Student: One loop aspartate on this target stands out, because four different binder residues crowd around it. The target is the NUMOD4 domain-containing protein from Prevotellaceae: MEEIWKEIKGYEGYYAISNKGRIKSLERIQRNGHRCQERILLLQPNKKNGHLQILLHKDMTYKMFYLKRLVAEHFVDNPNPSEFKQVRQIDEDKTNCRADNLEWVDKVTRKKIIDWDYHYYG
The binder is a nanobody, and its starting sequence is: DVQLQASGGGSVQAGGSLRLSCVASQNIFSFNSVGWYRQVPGSQRERVALIYSDTIRYAGSVEGRFTISRDNAKNSIYLQMNNLKPEDSAVYYCRASRGRQYWGQGTQVTVSS

In silico complex, binder last:
């Protein structure tokens, strides 16, 4: 899958997101005249639920986002936005936020089906 | 609205083969994902095989022995099961996802030593 980048809605000029689940800060000149270089950001899992998160900064404020939702909002069509308000990893791997592994759903199942890595090595 | 009908189960000797079929009431390529799961009584349902986008995934216990496929003309998903083992005995279910999850009826597979 070829990597495609889009500027993050509401953060144009500051950040871009890819269909492979990567986020980069964009090159810009700051208020103090310093040039910020383009940089791929490191993503951290939420310690409570394990989903990947990112902190974005704009206009002296910070906002936390779940990566899967950002990717879905930019790269995954939602055929029914009034009903499908949640995002699910199709392979149930919380670290896999590629656009082709995401779907818009009406609810996320809480009960775990035995997955590939935990009970049946593979 | 969406219905899945699984068939093709049966009894077979270890080392044998079976082919499971699942017919959907709608175009099989309209789903975001399709797959096969299995369940032994008293246990949680486990994933066996999954297709989404251009990706196919298998449980490690069946990789190299089982093959999932789909046929758009017949609105069907298949599971070719080769070199069957007693551990493969279970009720097999097909599943499709498109905003919601849809399950077929189970079909029993029994593998004798």
């Amino acid at each position: 899958m070829e990597e495609i980048w889009k500027e993050i809605k509401g953060y144009e000029g500051y950040y871009a997101i890819s269909n492979k689940g990567r986020i980069k800060s964009l090159e810009r000149i700051q208020r103090n005249g310093h040039r910020c270089q383009e940089r791929i950001l490191l993503l951290q899992p939420n310690k409570k639920n394990g989903h990947l998160q990112i902190l974005l900064h704009k206009d002296m404020t910070y906002k936390m986002f779940y990566l899967k939702r950002l990717v879905a909002e930019h790269f995954v069509d939602n055929p029914n936005p009034s009903e499908f308000k949640q995002v699910r990893q199709i392979d149930e791997d919380k670290t896999n936020c590629r656009a082709d592994n995401l779907e818009w759903v009406d609810k996320v199942t809480r009960k775990k089906i035995i997955d590939w890595d935990y009970h049946y090595y593979g | 609205d969406v219905q899945l009908q699984a068939s093709g189960g049966g009894s077979v000797q270890a080392g044998g083969s079976l082919r499971l079929s699942c017919v959907a009431s709608q175009n099989i390529f309209s789903f975001n994902s399709v797959g096969w799961y299995r369940q032994v009584p008293g246990s949680q349902r486990e994933r066996v095989a999954l297709i989404y986008s251009d990706t196919i995934r298998y449980a490690g216990s069946v990789e190299g022995r089982f093959t999932i496929s789909r046929d758009n003309a017949k609105n069907s998903i298949y599971l070719q099961m080769n070199n069957l083992k007693p551990e493969d005995s279970a009720v097999y279910y097909c599943r499709a996802s498109r905003g919601r999850q849809y399950w077929g009826q189970g079909t029993q597979v029994t593998v004798s030593s």
Counting straight along each chain, that aspartate is Asp91. What surrounds it?

Tutor: In the starting model, the binder's Leu50 and Tyr52 pack on target Asp91, Arg57 forms a salt bridge with it, and Arg47's side chain hydrogen-bonds to its backbone. Nearby are greasy Ile90 and more acids: Glu83, Glu92, Glu103 and Asp106. Computation alone decides here whether a mutation strengthens, weakens or maintains binding, and the structures are modelled too; nothing has been measured, so real binding remains unknown.

Student: The first mutant combines Tyr58 to Ile and Ala59 to Ser, both in CDR2. Neither old residue has a steady target contact. Does the pair make this a better or a worse binder?

Tutor: A better binder, by prediction, so both mutations are carried forward into a new incumbent. Ile58 and Ser59 still have no steady contact. The pose shifts, though: Gln101's backbone now hydrogen-bonds to target Thr109 and Trp103 packs on Ile113, while Arg47 loses its salt bridge with Glu92 and Arg100 loses its one with Asp106. The contacts at the mutated positions don't explain the gain.

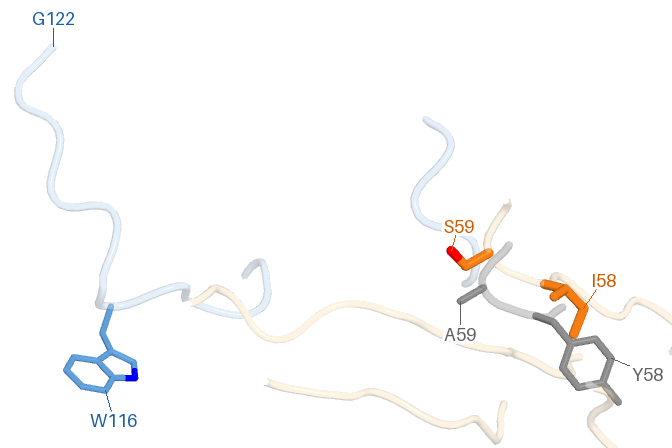
Tyr58 to Ile and Ala59 to Ser near target Trp116 and Gly122, with the old side chains gray, the new ones orange and the target's residues blue. Dashes in these pictures mark polar contacts in a single prediction; the description keeps to bonds found in a majority of the models.

Student: Next, Tyr52 to Lys in CDR2 with Ser97 to Thr in CDR3. Tyr52 packs on target Ile90, Asp91, Asp100 and Asn101 and hydrogen-bonds to Asp91 and Asn101; Ser97 hydrogen-bonds to Glu103. What happens to binding?

Tutor: It likely goes down, and by a lot, so the incumbent stays. The model settles on no reliable placement, so new contacts can't be read. Lysine's charge could suit the nearby acids, but it lacks tyrosine's aromatic ring, which may matter more. Threonine keeps a hydroxyl, so its part is unclear.

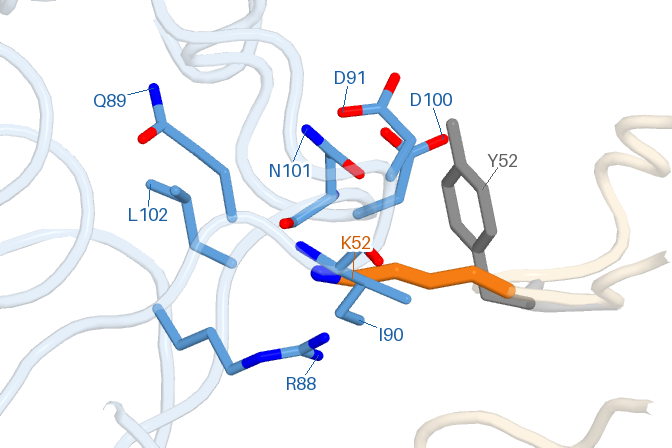
Tyr52 to Lys, laid onto the earlier design's pose, near target Ile90, Asp91, Asp100 and Asn101.

Student: Now Ser33 to Ala in CDR1 and Leu50 to Tyr in CDR2. Ser33 only grazes target Ile90, while Leu50 packs on it. What happens to affinity?

Tutor: Predicted affinity falls sharply, and the incumbent is kept. Ala33 still just grazes Ile90, but Tyr50 packs on Asp91 instead. As the pose shifts, Arg100 gains a salt bridge with Asp106, while Tyr52 loses its hydrogen bond to Asn101 and Gln101's backbone loses its own to Thr109. Leucine's greasy side chain probably suits Ile90 better than a bulkier, more polar one.

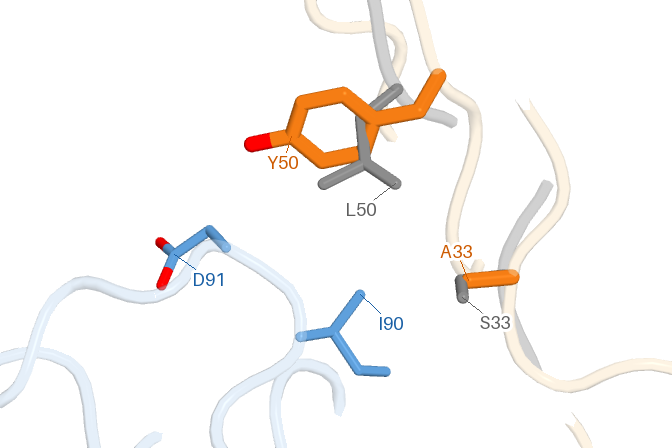
Leu50 to Tyr and Ser33 to Ala beside target Ile90 and Asp91.

Student: Tyr52 to Gly and Ser97 to Gly remove two side chains at once: the tyrosine on Ile90, Asp91, Asp100 and Asn101, and the serine bonded to Glu103. Does this mutant bind any differently from the incumbent?

Tutor: Yes, far more weakly, according to the prediction, so neither mutation is kept. No dependable pose emerges to show what the glycines do. Glycine can't supply a ring or a side-chain hydrogen bond, which is a likely reason, though the two losses can't be separated.

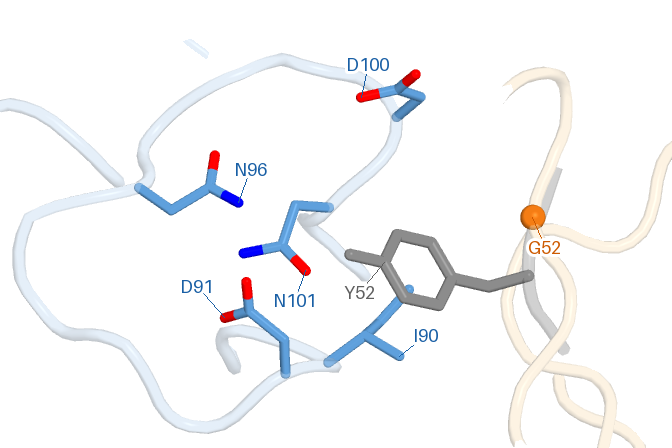
Tyr52 to Gly near target Ile90, Asp91, Asp100 and Asn101.

Student: Staying in CDR3, take Ser97 to Ala with Arg100 to Asn. Ser97 hydrogen-bonds to target Glu103; Arg100 forms a salt bridge with Glu83 and packs on Phe84. Does binding go down after this, or not?

Tutor: Yes, it is predicted to go down, by a wide margin, and the incumbent stands. The modelled position is too uncertain to assign new contacts. Alanine has no hydroxyl and asparagine no charge, so the mutant probably gives up polar and ionic attraction to those acids. Which loss costs more is open.

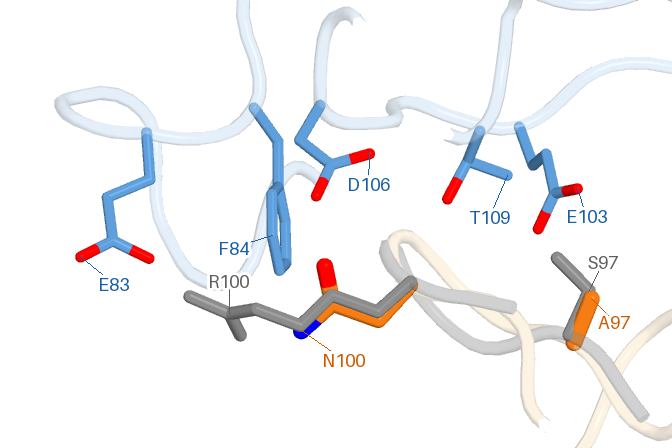
Arg100 to Asn and Ser97 to Ala, laid onto the earlier design's pose, near target Glu83, Phe84 and Glu103.

Student: Tyr52 to Asp and Arg57 to Gly are both in CDR2. Tyr52 has its packing and hydrogen bonds around Asp91 and Asn101, and Arg57 its salt bridge with Asp91. Tighter or looser?

Tutor: Looser, and heavily so, in the prediction; the incumbent is unchanged. The mutant has no trustworthy pose. An added negative charge and a lost positive one, both near acidic Asp91, probably make the site repulsive, but the pair doesn't show how much each contributes.

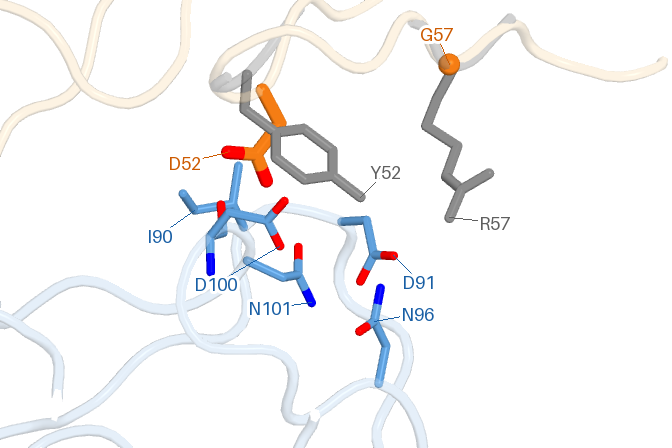
Tyr52 to Asp and Arg57 to Gly, laid onto the earlier design's pose, near target Asp91, Asp100 and Asn101.

Student: Consider Asn32 to Ile in CDR1 plus Tyr52 to Val. Asn32 hydrogen-bonds to and packs on target Glu103, and Tyr52 covers Ile90, Asp91, Asp100 and Asn101. A better binder or a worse one?

Tutor: A much worse one, by prediction, so both are dropped. Where the new side chains would rest is not resolved with any confidence. Both replacements are purely greasy, so they can't make the old side-chain hydrogen bonds, a plausible cause of the fall.

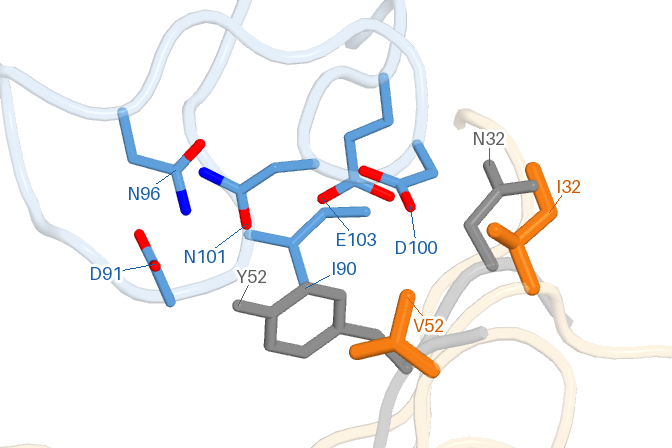
Tyr52 to Val and Asn32 to Ile near target Ile90, Asp91, Asn101 and Glu103.

Student: What happens to binding with Gly99 to Ile and Gln101 to His in CDR3? Gly99 shares a backbone-to-backbone hydrogen bond with target Asp106, and Gln101 packs on Thr109 while its backbone hydrogen-bonds there.

Tutor: It likely goes down a great deal, and the incumbent carries on. The prediction can't fix the mutant in place, so its contacts are unknown. Isoleucine adds bulk where glycine had none, which may disturb the close backbone approach. Histidine's share can't be isolated.

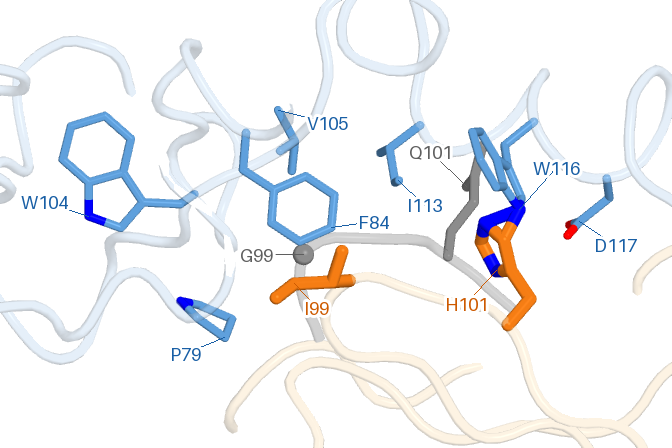
Gly99 to Ile and Gln101 to His near target Phe84, Trp104 and Ile113.

Student: Arg95 in CDR3 lies close to target Arg88, two like charges, and Ser97 hydrogen-bonds to Glu103. What does Arg95 to Trp with Ser97 to Lys do to affinity?

Tutor: Predicted affinity drops steeply, so the incumbent holds. Again the new contacts are unreadable for want of a credible pose. Removing Arg95's charge should ease one repulsion, yet that doesn't rescue the mutant. Lysine is much larger than serine and may not fit its place, but the pairing leaves this unsettled.

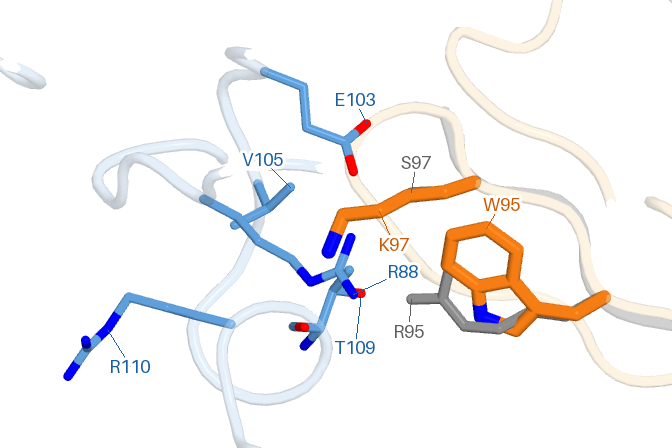
Arg95 to Trp and Ser97 to Lys, laid onto the earlier design's pose, near target Arg88 and Glu103.

Student: In CDR2, Tyr52 to His and its neighbor Ser53 to Tyr. Tyr52 is the one packed around Asp91 and Asn101; Ser53 merely brushes target Asp100. Is binding any different from the incumbent's?

Tutor: Yes, much weaker, as predicted, and neither mutation is adopted. The model offers no firm arrangement for them. Histidine is aromatic too, but smaller and without tyrosine's hydroxyl, so it may be only a partial substitute. The larger residue at 53 could also contribute.

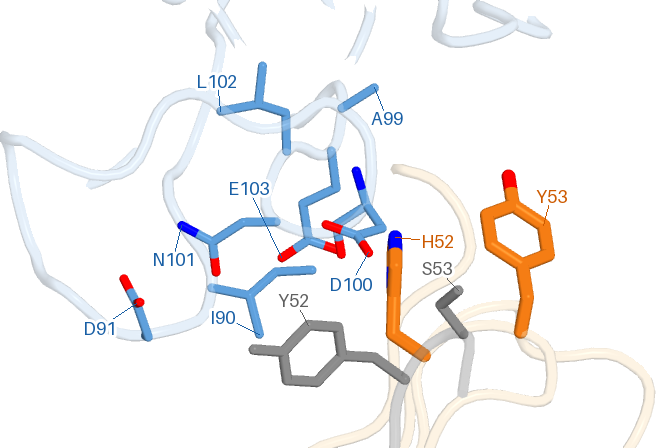
Tyr52 to His and Ser53 to Tyr near target Asp91, Asp100 and Asn101.

Student: Tyr52 to Val returns, now with Arg98 to Gly in CDR3. Tyr52's contacts are as before, and Arg98 just skims target Phe84 and Glu103. Does the binding go down, or not?

Tutor: It does, strongly, by the model's estimate, leaving the incumbent in place. How this mutant would sit on the target is undetermined. Valine lacks both the ring and the hydroxyl, a likely handicap; losing Arg98's positive charge near an acid may add to it.

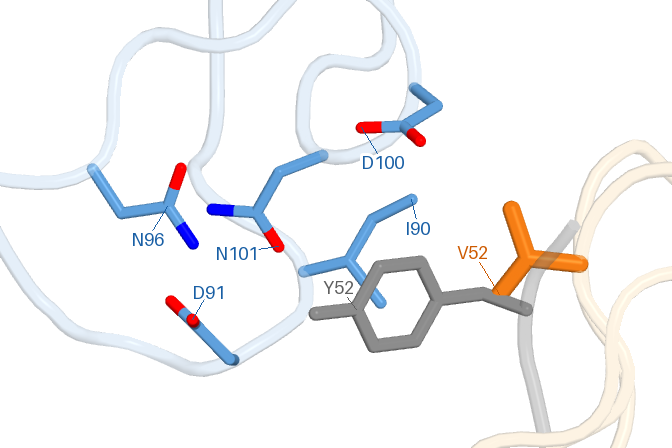
Tyr52 to Val near target Ile90, Asp91, Asp100 and Asn101.

Student: Arg57 to Lys in CDR2 and Gln101 to Phe in CDR3. Arg57 has its salt bridge with Asp91; Gln101 packs on Thr109, with its backbone hydrogen-bonded there. Tighter or looser?

Tutor: Tighter, by prediction, so both mutations join the incumbent. Lys57 keeps the salt bridge with Asp91. Phe101 packs on target Arg88, Thr109 and Ile113. The pose shifts, Arg100 regains its salt bridge with Asp106, and Tyr37 and Trp103 come off Ile113. The larger greasy surface of Phe101 probably helps, though the pair was never split.

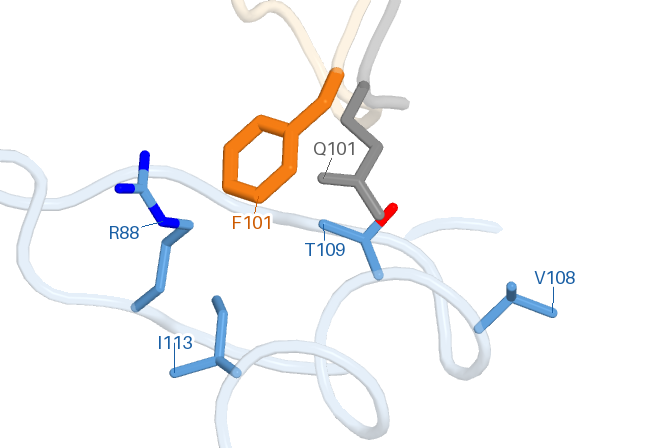
Gln101 to Phe near target Arg88, Thr109 and Ile113.

Student: On this incumbent, Ser53 packs on target Asp100 and Gly99 has its backbone pairing with Asp106. Do Ser53 to His and Gly99 to Asn make a better or a worse binder?

Tutor: A worse binder, by prediction, so the incumbent stays. His53 packs on Asp100 and hydrogen-bonds to its backbone. Asn99 packs on Pro79 and Phe84, its backbone hydrogen-bonds to Glu103, and its side chain bonds to Trp104's backbone. The pairing with Asp106 is gone, but with so many new contacts, the listing doesn't really explain the decline.

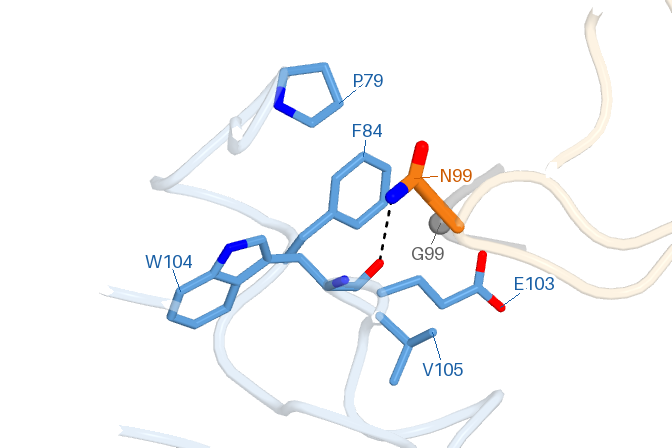
Gly99 to Asn near target Pro79, Phe84, Glu103 and Trp104.

Student: Two CDR1 mutations: Ser30 to Arg, where the serine has no steady contact, and Ser33 to Ala, where it grazes Ile90. What happens to binding?

Tutor: It likely goes down, and neither is kept. Arg30 finds no steady partner, while Ala33 now packs on Ile90. Elsewhere, Asn32 loses both its hydrogen bond and its packing on Glu103, and Arg100 leaves Phe84. Those indirect losses probably outweigh the small greasy gain.

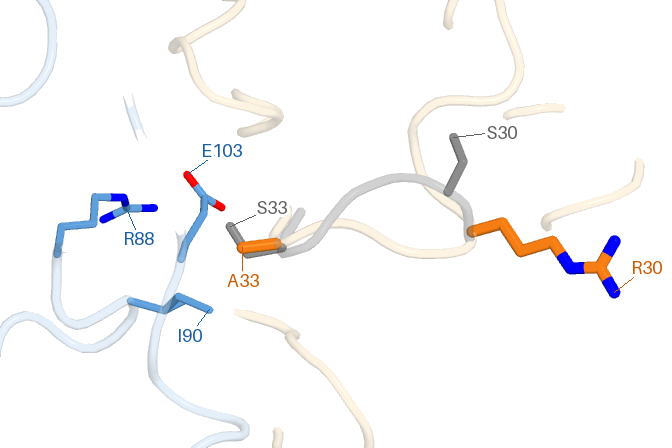
Ser33 to Ala and Ser30 to Arg near target Arg88, Ile90 and Glu103.

Student: What becomes of affinity with Arg98 to Glu and Phe101 to Leu in CDR3? Arg98 skims Phe84 and Glu103, and Phe101 packs on Arg88, Thr109 and Ile113.

Tutor: Predicted affinity falls, so the incumbent remains. Glu98 still only skims the same two residues, and Leu101 packs on Ile113 alone. The pose shifts and Arg95 gains a salt bridge with Glu92, without making up the deficit. Leucine is greasy but smaller and not aromatic, which may be why it covers less; Glu98's negative charge near Glu103 may hurt too.

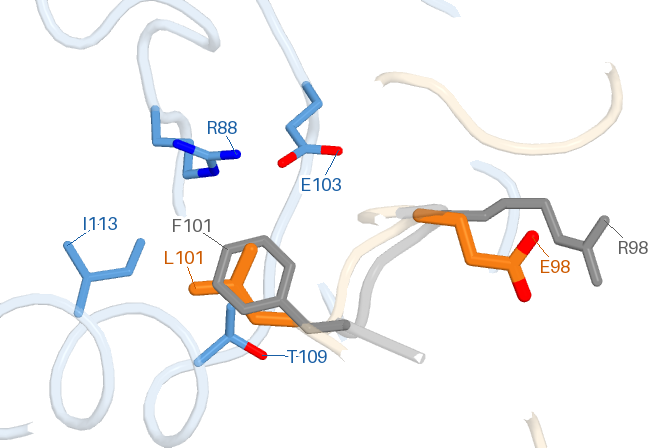
Phe101 to Leu and Arg98 to Glu near target Arg88, Glu103, Thr109 and Ile113.

Student: Would Asn32 to Asp with Ser53 to Arg change binding relative to the incumbent? Asn32 hydrogen-bonds to and packs on Glu103; Ser53 packs on Asp100.

Tutor: Yes, it is predicted to be far weaker, and both are rejected. Asp32 still packs on Glu103 but now sets like charges together, a probable source of trouble. Arg53 packs on Asp100 and hydrogen-bonds to Leu102's backbone, while Arg100 loses its packing on Phe84. The new arginine contacts evidently don't compensate.

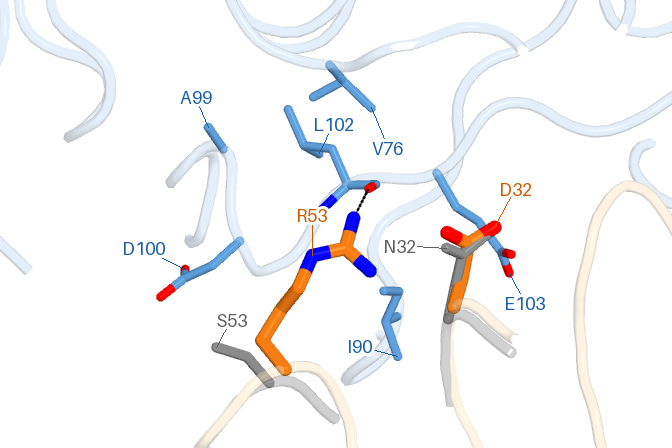
Asn32 to Asp and Ser53 to Arg near target Asp100, Leu102 and Glu103.

Student: Ser59 to Ala reverses an earlier mutation at a position without steady contact, and Phe101 to Glu replaces the ring on Arg88, Thr109 and Ile113. Does binding go down, or not?

Tutor: Down, and severely, in the prediction, so the incumbent keeps both residues. Ala59 touches nothing steadily, and Glu101 just grazes Thr109 as the pose shifts. A charged side chain is a poor match for greasy Ile113, the likeliest reason, though Ser59 was changed too.

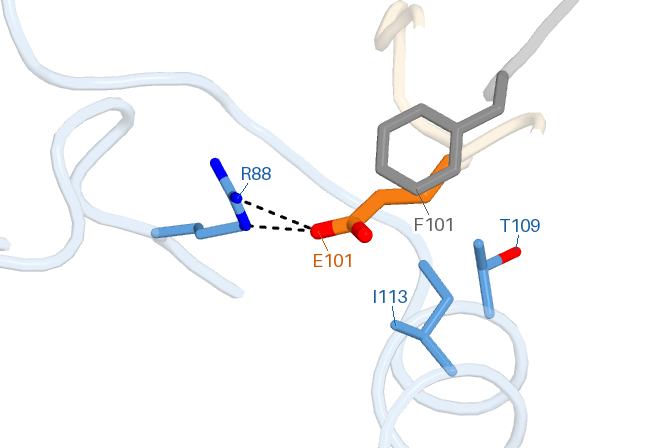
Phe101 to Glu near target Arg88, Thr109 and Ile113.

Student: Tyr52 to Val once more, with Ser53 to Asp. Tyr52 has its four packing partners and two hydrogen bonds; Ser53 packs on Asp100. Tighter or looser?

Tutor: Looser, by a large predicted margin; the incumbent stands. Val52 packs only on Ile90 and Asp91, and Asp53 has no steady contact, perhaps repelled by Asp100. In the shifted pose, Asn32 packs on Ile90, Tyr37 hydrogen-bonds to Glu92 and Arg95 forms a salt bridge with it, but Leu50 leaves Ile90 and Arg100 leaves Phe84.

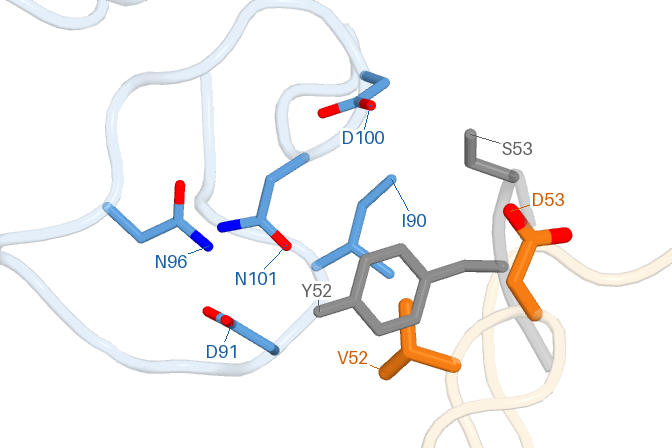
Tyr52 to Val and Ser53 to Asp near target Ile90, Asp91, Asp100 and Asn101.

Student: So which design is best overall?

Tutor: The incumbent carrying Lys57, Ile58, Ser59 and Phe101, predicted to bind far better than the start: DVQLQASGGGSVQAGGSLRLSCVASQNIFSFNSVGWYRQVPGSQRERVALIYSDTIKISGSVEGRFTISRDNAKNSIYLQMNNLKPEDSAVYYCRASRGRFYWGQGTQVTVSS

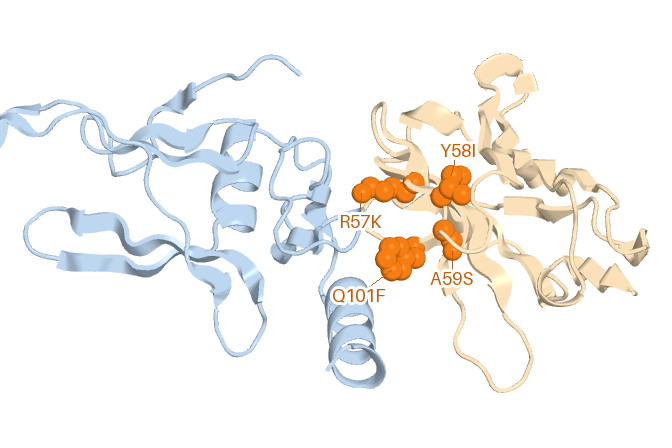
The whole final complex, target pale blue and binder pale orange, with the side chains that differ from the start as orange spheres.

Student: What does this target want from a binder?

Tutor: The predictions favor a tyrosine at 52, reaching Ile90, Asp91, Asp100 and Asn101; lysine, glycine, aspartate, valine and histidine all fare far worse there, though always alongside a second mutation. Beside it, they favor a positive charge at 57 for Asp91, greasy Leu50 on Ile90, and small Ser53, since no larger or acidic replacement helps.

Around the acids, they favor Asn32 and Ser97 facing Glu103, and Arg100 for Glu83 and Asp106. Gly99 is best left alone. At 101, a large aromatic side chain looks best for Thr109 and Ile113; leucine and glutamate both do worse, again in pairs. Ile58 and Ser59 came in together with a gain that their contacts don't explain.

What to avoid is extra negative charge facing Asp91, Asp100 or Glu103, and trading these residues for new contacts elsewhere: several mutants gain contacts and are still predicted to bind more weakly.